The binder covered a mostly helical surface on a bacterial PIN domain-containing protein, where phenylalanine, tyrosine and leucine side chains lay among lysines and histidines, with loops at the edges. No experiment stands behind what follows: the structures and all effects on binding were computed.

Target sequence: MGLDLKPGDIIFLDTAPFIYFFKKHPEYFPALELFFNNLYETGAQAITSIITYIELTTHPARSGKHQLVRKYRDYLSHSENISLFPLNMDIADYVVDIRAKYHFKTPDAIQIGTAISCGADCIITNDKSWRRCEAIGVVLVEDL

The starting design, a 76-residue minibinder: SPYENMDPSQRREAVREVQAEAFEGDVEASVRRLRREGIEEPSAEEIVRVIEEEEGPIPESEKETEYADVRAVLAQ

Modelled complex:
């Protein structure tokens, strides 16, 4: 079902997969639960960017749920098969190219630019408009 | 960190704790919204309806479990 993960695969996750997984989205959670289990079983790597941290934690922080913010941070930063990438100048160069060519808003371009710069084999997102980016394969959560 | 060097069972439990805390947050936010709208003691059904408006419909076969989960949060 969904992606056929192998050791050495690098999959970039947008924010929505994490939200759907942690909030147990009624439609998409079963496939994402399977994806995360396969990730750990195969030794494939998930990567994401600082945008995911910001987007995942803004609502808990606004609600005063600081323990939840710390748990999200620890999960993204310290899980064995998940890596969180900060923005740096090398990634920023990719972001500029993505914005210039495909006209994505900056947060989306940071996600896509990080995926490409850090060597992801594909991106998982809920946003169909990302398919116009021809530089990397885009898999929708609904197609997992 | 709790996620480093975990066996699969420990990892699943840590994730379950995050999921539970996120769900509690959604319930609490829904209660605050409903109270602002004039419903001082929202029912589990009203809270689930708010969640559905924000996150999409919950299958009928899962509704009773969701109501029970919301009631458990409210009883805390």
């Amino acid at each position: 079902m969904g992606l056929d993960l192998k050791p050495g695969d690098i999959i970039f996750l947008d924010t929505a997969p994490f939200i759907y997984f942690f909030k147990k989205h009624p439609e998409y959670f079963p496939a994402l639960e399977l994806f995360f289990n396969n990730l750990y079983e195969t030794g494939a790597q998930a990567i994401t960017s600082i945008i995911t941290y910001i987007e995942l934690t803004t609502h808990p922080a606004r609600s005063g749920k600081h323990q939840l913010v710390r748990k999200y941070r620890d999960y993204l930063s310290h899980s064995e098969n998940i890596s969180l990438f900060p923005l740096n100048m090398d990634i920023a160069d990719y972001v500029v190219d993505i914005r210039a060519k495909y006209h994505f808003k900056t947060p989306d371009a940071i996600q896509i630019g990080t995926a490409i710069s850090c060597g992801a084999d594909c991106i998982i997102t809920n946003d169909k408009s990302w398919r116009r980016c021809e530089a990397i394969g885009v898999v929708l959560v609904e197609d997992l | 960190s709790p996620y480093e060097n975990m066996d699969p069972s420990q990892r699943r439990e840590a994730v379950r704790e995050v999921q539970a805390e996120a769900f509690e947050g959604d319930v609490e936010a829904s209660v605050r919204r409903l109270r602002r709208e004039g419903i001082e003691e929202p029912s589990a059904e009203e809270i689930v309806r708010v969640i559905e408006e924000e996150e999409g419909p919950i299958p009928e076969s899962e509704k009773e479990t969701e109501y029970a989960d919301v009631r458990a949060v409210l009883a805390q």

The binder's first helix lay across target Phe21, Phe22, Leu68, Lys71 and Tyr72, while its N-terminal loop reached the stretch from target Asp74 to Glu80. Every mutation was made in the binder, and each candidate was built from the running best and compared with it.

## Candidate 1: Glu55 to Met

Glu55, in the binder's second helix, only grazed target Lys23 and His25. With Met there, predicted affinity rose, and the candidate became the running best. Met55 rested against target His25 and hydrogen-bonded to it through its own backbone. An uncharged, flexible side chain probably settled more easily against this loop.

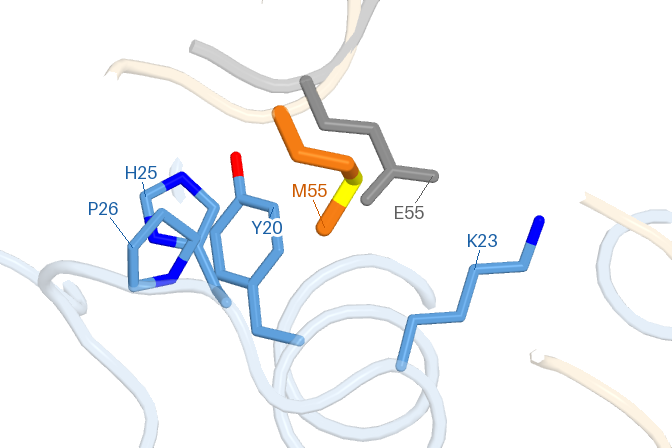
Glu55 to Met beside target Tyr20, Lys23, His25 and Pro26, with the old side chain gray, the new one orange and target residues blue. In every panel, a dashed line is a polar contact in that particular model; the text goes by what most predictions agree on, which may be fewer bonds.

## Candidate 2: Glu21 to Trp

Binder Glu21, in the first helix, lay against target Lys71, formed a salt bridge with it and hydrogen-bonded to the backbone of target Leu68. The Trp variant ranked far lower and was dropped. Its ring met target Gln67 and Leu68, but that contact apparently could not replace the lost charge pair and hydrogen bond.

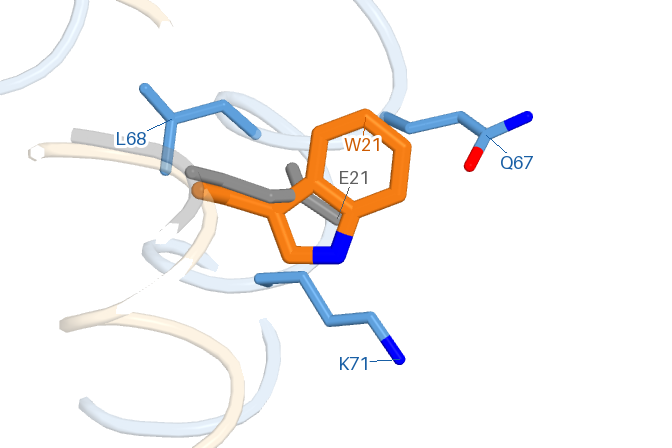
Glu21 to Trp, with target Gln67, Leu68 and Lys71.

## Candidate 3: Glu17 to Thr

Glu17, one helical turn earlier in the binder, made only marginal contact with target Lys71. Thr left predicted affinity about level and was not kept. It sat against that lysine, and binder Arg11 gained a salt bridge to target Glu80, with no evident net benefit.

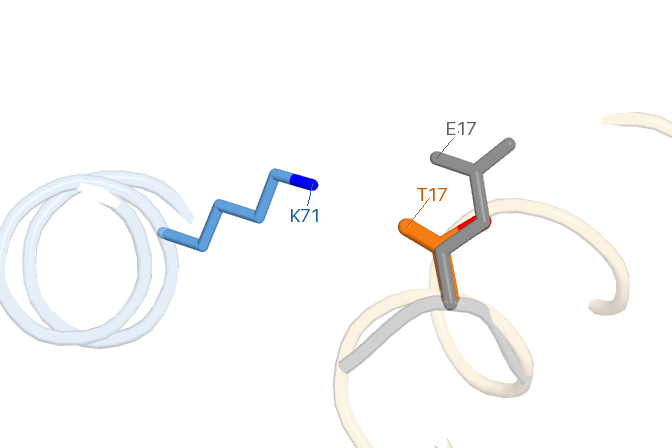
Glu17 to Thr beside target Lys71.

## Candidate 4: Arg11 to Trp, Gln19 to Met

In the binder's first helix, Arg11 leaned on target Tyr40, while Gln19 touched target Phe22 and Lys24 and hydrogen-bonded to the backbone of target Phe21. The double mutant was expected to be a much weaker binder and was discarded. It could not be placed reliably on the target. Met cannot reproduce the amide's hydrogen bond, which may have mattered, but either mutation could have been responsible.

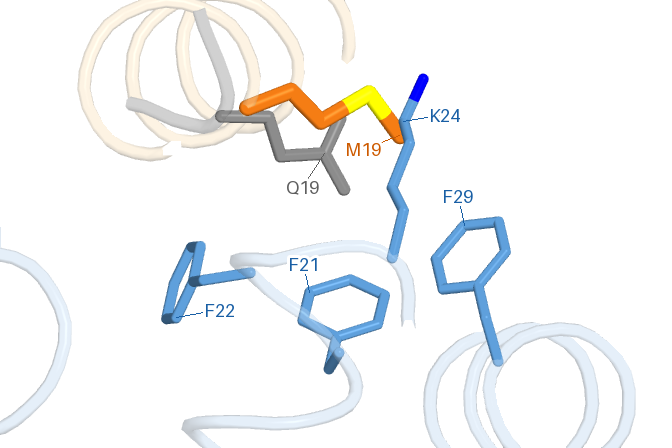
Gln19 to Met, overlaid on the earlier design's pose, with target Phe21, Phe22, Lys24 and Phe29.

## Candidate 5: Glu21 to Trp, Gly25 to Tyr

Binder Glu21 was paired with target Lys71, and binder Gly25, a turn further along, just brushed target Lys65. Predicted affinity fell steeply, leaving the running best unchanged. No trustworthy binding arrangement emerged. Trp21 had already been costly alone, so Tyr25 offered no rescue, though its own effect remained unknown.

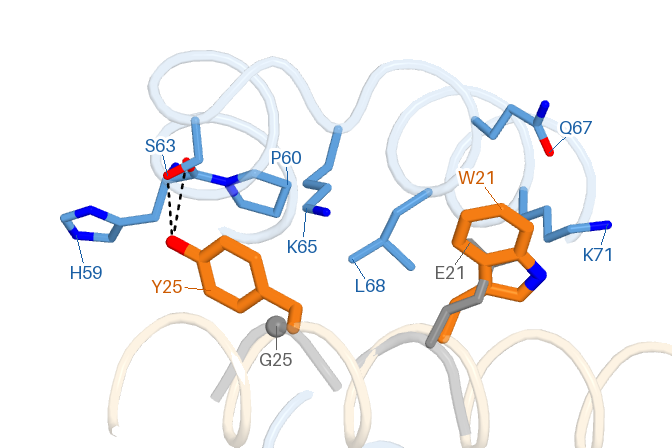
Glu21 to Trp and Gly25 to Tyr, with target residues including His59, Lys65, Leu68 and Lys71.

## Candidate 6: Val18 to Ile, Asp26 to Met

Val18, midway along the binder's first helix, sat among target Phe22, Lys71 and Tyr72, and binder Asp26 formed a salt bridge with target Lys23. This candidate ranked higher, and both mutations were carried forward.

Ile18 kept the valine's neighbors and also reached target Leu68 and Tyr75, suggesting that its extra carbon filled this hydrophobic patch better. Met26 stayed against target Lys23 without the charge pair, and the binder's N-terminal loop gained contacts with target His78, including a backbone-to-backbone hydrogen bond from Met6. Neither mutation was tried alone.

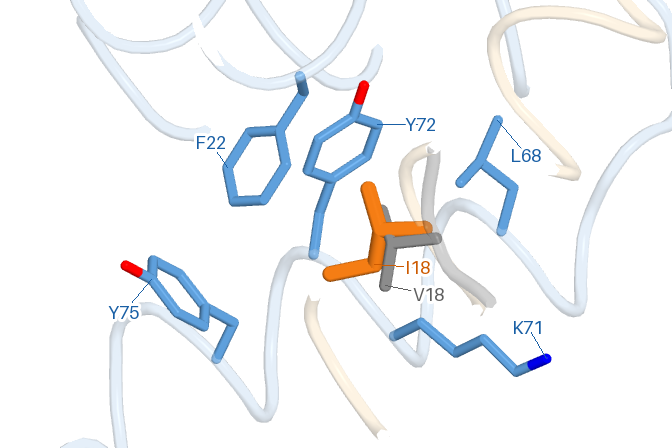
Val18 to Ile among target Phe22, Leu68, Lys71, Tyr72 and Tyr75.

## Candidate 7: Gly56 to Leu

Gly56, in the loop after the binder's second helix, scarcely reached target Pro26. Leu brought a large fall in predicted affinity and was rejected. It found no lasting partner, and binder Met55 lost its backbone hydrogen bond to target His25. The loop may have needed a backbone shape that glycine adopts more readily.

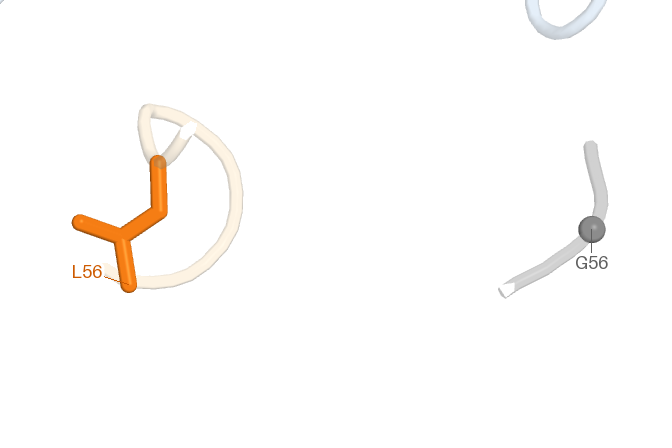
Gly56 to Leu, with the old binder overlaid on the new pose and no target residue near enough to draw.

## Candidate 8: Ser1 to Gln, Gln19 to Trp

Binder Ser1 hydrogen-bonded to target His78, and binder Gln19 to the backbone of target Phe21. The candidate ranked far below the running best and was set aside. Its position on the target was too uncertain to assign contacts. A bulky indole in place of the bonded amide was a plausible cause, though the terminal mutation could not be excluded.

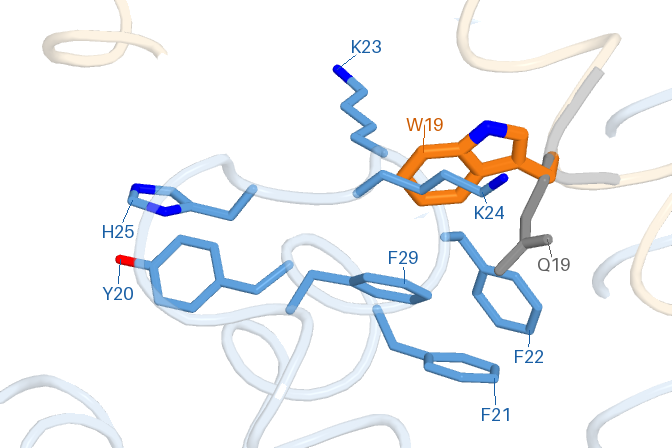
Gln19 to Trp, overlaid on the earlier design's pose, with target Tyr20 through His25 and Phe29.

## Candidate 9: Ala14 to Leu, Ala29 to Asp

Neither alanine, both in the binder's first helix, had a consistent contact with the target. The variant was expected to be a stronger binder and became the running best. Leu14 extended to target Lys71, Asp74 and Tyr75, while Asp29 hydrogen-bonded to target His59. The leucine probably enlarged the buried patch as the aspartate added a polar anchor, but their shares of the gain could not be separated.

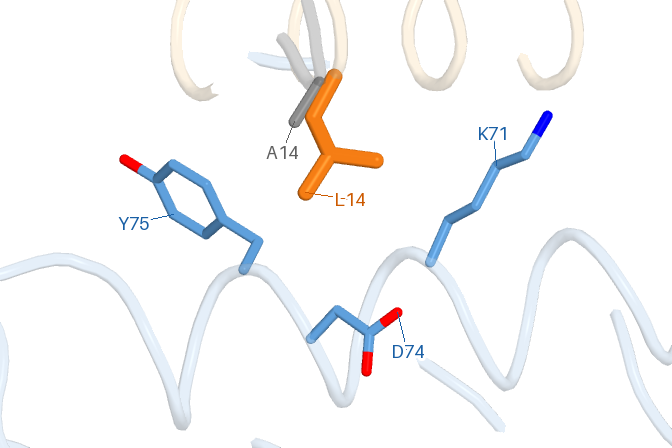
Ala14 to Leu, with target Lys71, Asp74 and Tyr75.

## Candidate 10: Glu4 to His, Ala22 to Gly

Glu4, in the binder's N-terminal loop, skimmed target His78, and Ala22, in its first helix, lightly touched target Phe22, Lys23, Leu68 and Tyr72. Predicted affinity fell sharply, and neither mutation was kept. His4 remained just as peripheral, while Gly22 retained only faint contact with target Lys23. Glycine may have loosened the helix and left a small cavity, although the contact changes alone were modest.

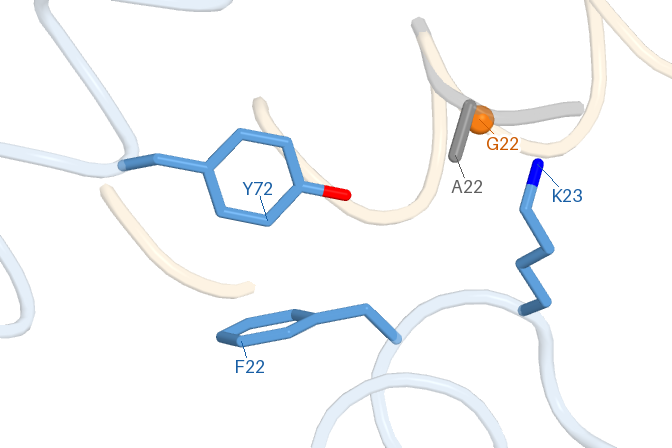
Ala22 to Gly, with target Phe22, Lys23 and Tyr72.

## Candidate 11: Val15 to Ile, Arg32 to Glu

Binder Val15 nestled against target Phe21, Phe22 and Tyr75, whereas Arg32, far along the same helix, hardly met target Ser63. The ranking was essentially unchanged, so the running best stood. Ile15 had the same aromatic partners and Glu32 had no persistent contact, suggesting that little was gained or lost.

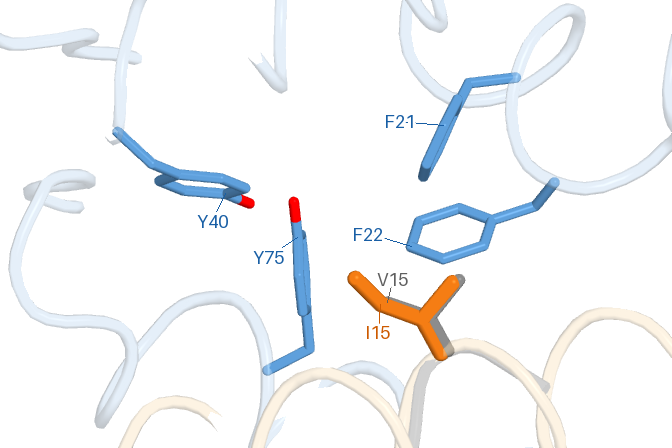
Val15 to Ile, with target Phe21, Phe22, Tyr40 and Tyr75.

## Candidate 12: Gln19 to Tyr, Met55 to Ser

Binder Gln19 held its hydrogen bond to the backbone of target Phe21, and binder Met55 now lay along target Lys23, His25 and Pro26. The pair ranked lower and was not adopted. Tyr19 contacted target Phe21, Phe22, Lys24 and Phe29 but lacked the hydrogen bond. Ser55 kept the backbone bond to target His25 but gave up the methionine's packing. Either loss could explain the decline.

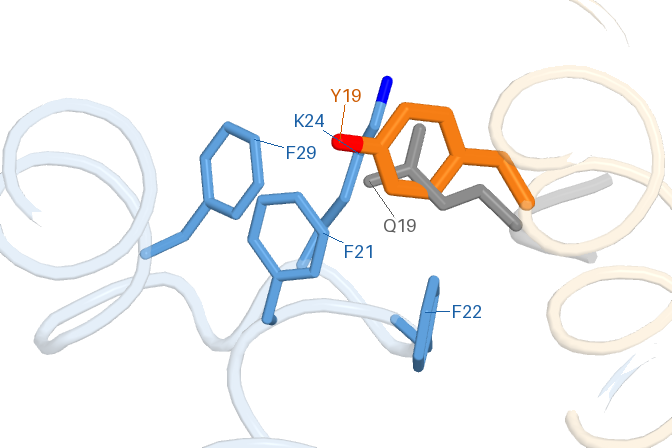
Gln19 to Tyr, with target Phe21, Phe22, Lys24 and Phe29.

## Candidate 13: Ala22 to Ile, Met26 to Trp

Binder Ala22 sat just within reach of target Phe22, Lys23, Leu68 and Tyr72, and binder Met26 rested on that same lysine. Expected to be a far weaker binder, this candidate went no further.

Both new residues contacted target Lys23, and Ile22 also met target Phe22. However, binder Glu21 lost its packing against target Lys71, and the hydrogen bonds to target His59 and His25 disappeared. Such scattered losses suggested that the added bulk shifted the binder.

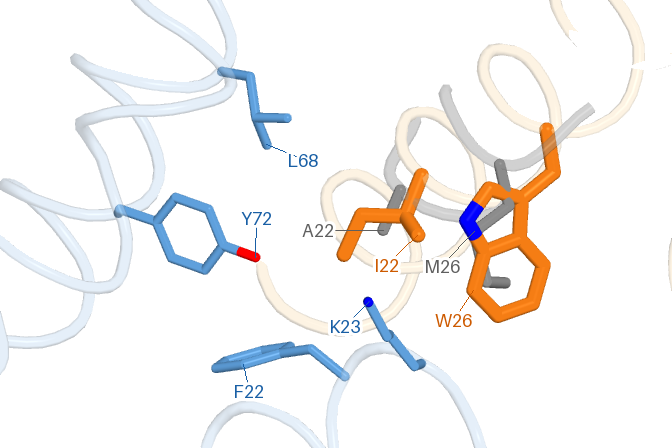
Ala22 to Ile and Met26 to Trp, with target Phe22, Lys23, Leu68 and Tyr72.

## Candidate 14: Leu14 to Val, Glu28 to Arg

On the binder's first helix, Leu14 covered target Lys71, Asp74 and Tyr75, and Glu28 formed a salt bridge with target Lys65. Predicted affinity fell, and the running best was retained. Val14 only grazed target Lys71 and Tyr75, while Arg28 put a positive charge near target Lys65. Shorter reach and repulsion could both have contributed.

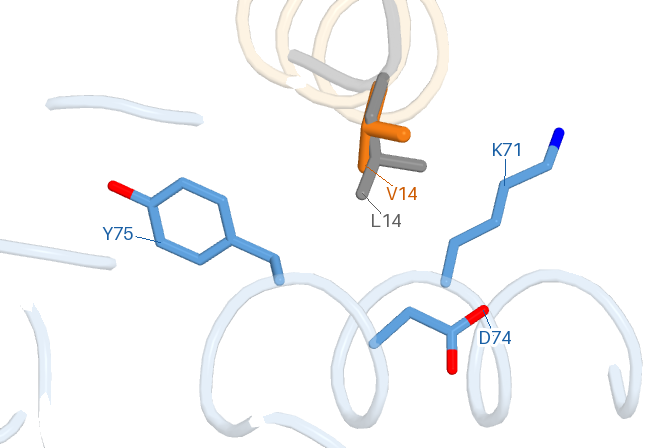
Leu14 to Val, with target Lys71, Asp74 and Tyr75.

## Candidate 15: Val15 to Ile

Binder Val15, seated against target Phe21, Phe22 and Tyr75, was mutated alone this time. The candidate ranked about level and was not carried forward. Ile met the same rings, so valine apparently already supplied the useful hydrophobic contact.

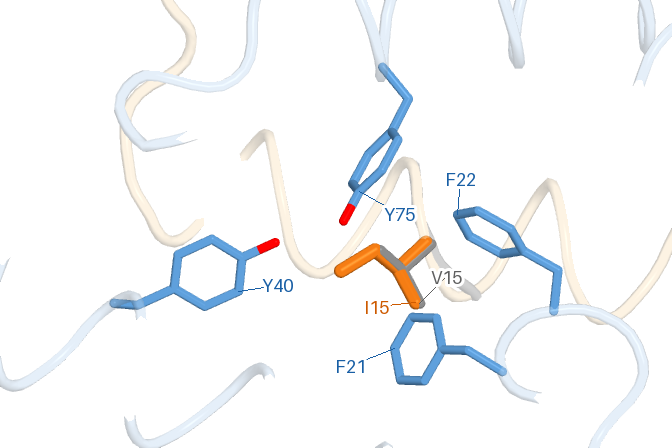
Val15 to Ile beside target Phe21, Phe22, Tyr40 and Tyr75.

## Candidate 16: Glu28 to Asp

Binder Glu28 was the charge partner of target Lys65. Shortening it to Asp made little difference to predicted affinity, and Glu stayed. The salt bridge survived, suggesting that charge mattered more here than length.

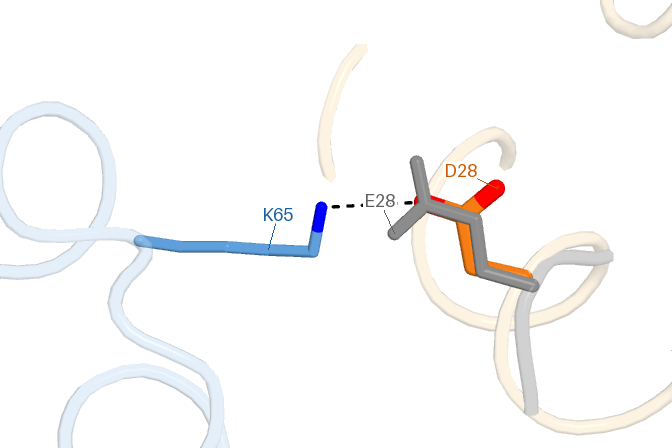
Glu28 to Asp beside target Lys65.

## Candidate 17: Glu17 to Gln

By this stage, binder Glu17 lay against target Lys71 and formed a salt bridge with it. The Gln variant was expected to bind about as well and was not taken up. It kept the contact without the charge pair, which seemed dispensable, perhaps because binder Glu21 also paired with that lysine.

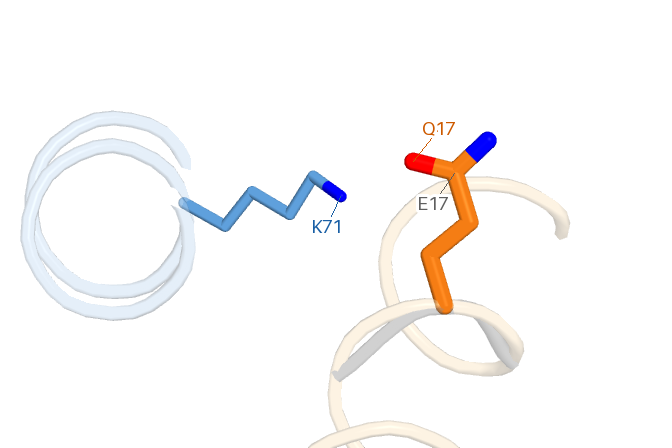
Glu17 to Gln beside target Lys71.

## Candidate 18: Asn5 to Tyr, Val15 to His

Asn5, in the binder's N-terminal loop, touched target His78 and Glu80, while binder Val15 faced target Phe21, Phe22 and Tyr75. The candidate ranked lower and was dropped. Both positions kept their partners, with Tyr5 adding target Ser79 and His15 hydrogen-bonding to target Tyr40. These contacts did not explain the decline, though burying a polar imidazole among aromatic rings may have carried a cost.

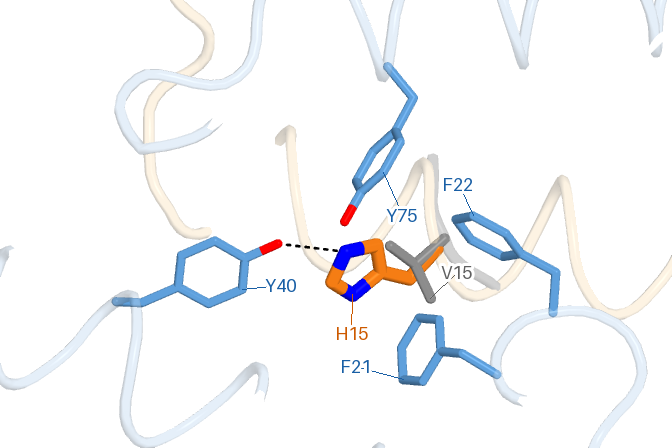
Val15 to His, with target Phe21, Phe22, Tyr40 and Tyr75.

## Candidate 19: Leu14 to Arg, Pro59 to Thr

Binder Leu14 lay over target Lys71, Asp74 and Tyr75, and Pro59, in a binder loop, brushed target Pro26. Predicted affinity fell, so neither mutation was retained. Arg14 still met target Tyr75 and hydrogen-bonded to target Ser79 but left its other partners, and Thr59 made no stable contact. Binder Met6 lost its hold on target His78, and binder Ile18 on target Leu68. The long, charged arginine may have unsettled nearby packing, although removing the proline could also have mattered.

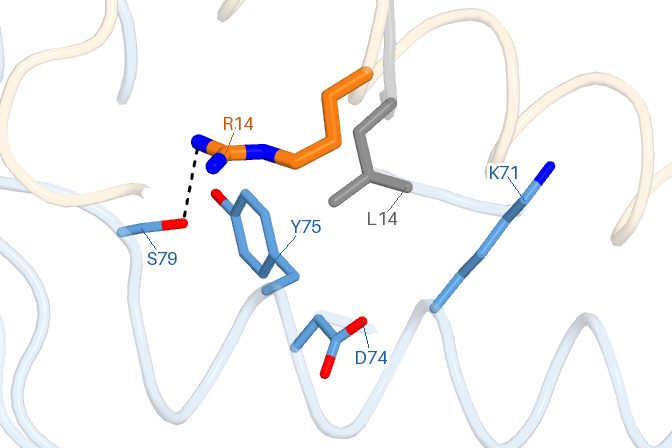
Leu14 to Arg, with target Lys71, Asp74, Tyr75 and Ser79.

## What the predictions favored

Candidate 9 was the overall best and ranked far above the start. It carried Ala14 to Leu, Val18 to Ile, Asp26 to Met, Ala29 to Asp and Glu55 to Met.

Its sequence: SPYENMDPSQRRELVREIQAEAFEGMVEDSVRRLRREGIEEPSAEEIVRVIEEEMGPIPESEKETEYADVRAVLAQ

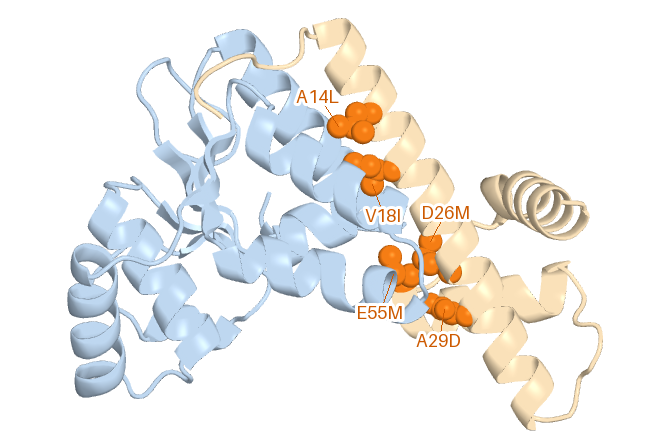
The whole final complex, with the target pale blue, the binder pale orange and side chains that differ from the start as orange spheres.

The predictions favored a helix presenting aliphatic side chains to the patch around target Phe21, Phe22, Tyr72 and Tyr75: Leu at binder position 14, Val or Ile at 15, and Ile at 18, with a small Ala at 22. Around that core they favored matched polar partners, namely binder Gln19 for the backbone of target Phe21, Glu21 for target Lys71, either acid at 28 for target Lys65, and Asp29 for target His59. Binder Met26 and Met55 covered target Lys23, His25 and Pro26 between them, while position 17 tolerated neutral polar residues.

The clearest things to avoid in the binder, each tried alone, were Trp at 21 and Leu in place of Gly56. Paired mutations argued, less certainly, against replacing Gln19, shrinking or enlarging Ala22, putting Val or Arg at 14, placing His at 15, or setting a positive charge opposite target Lys65.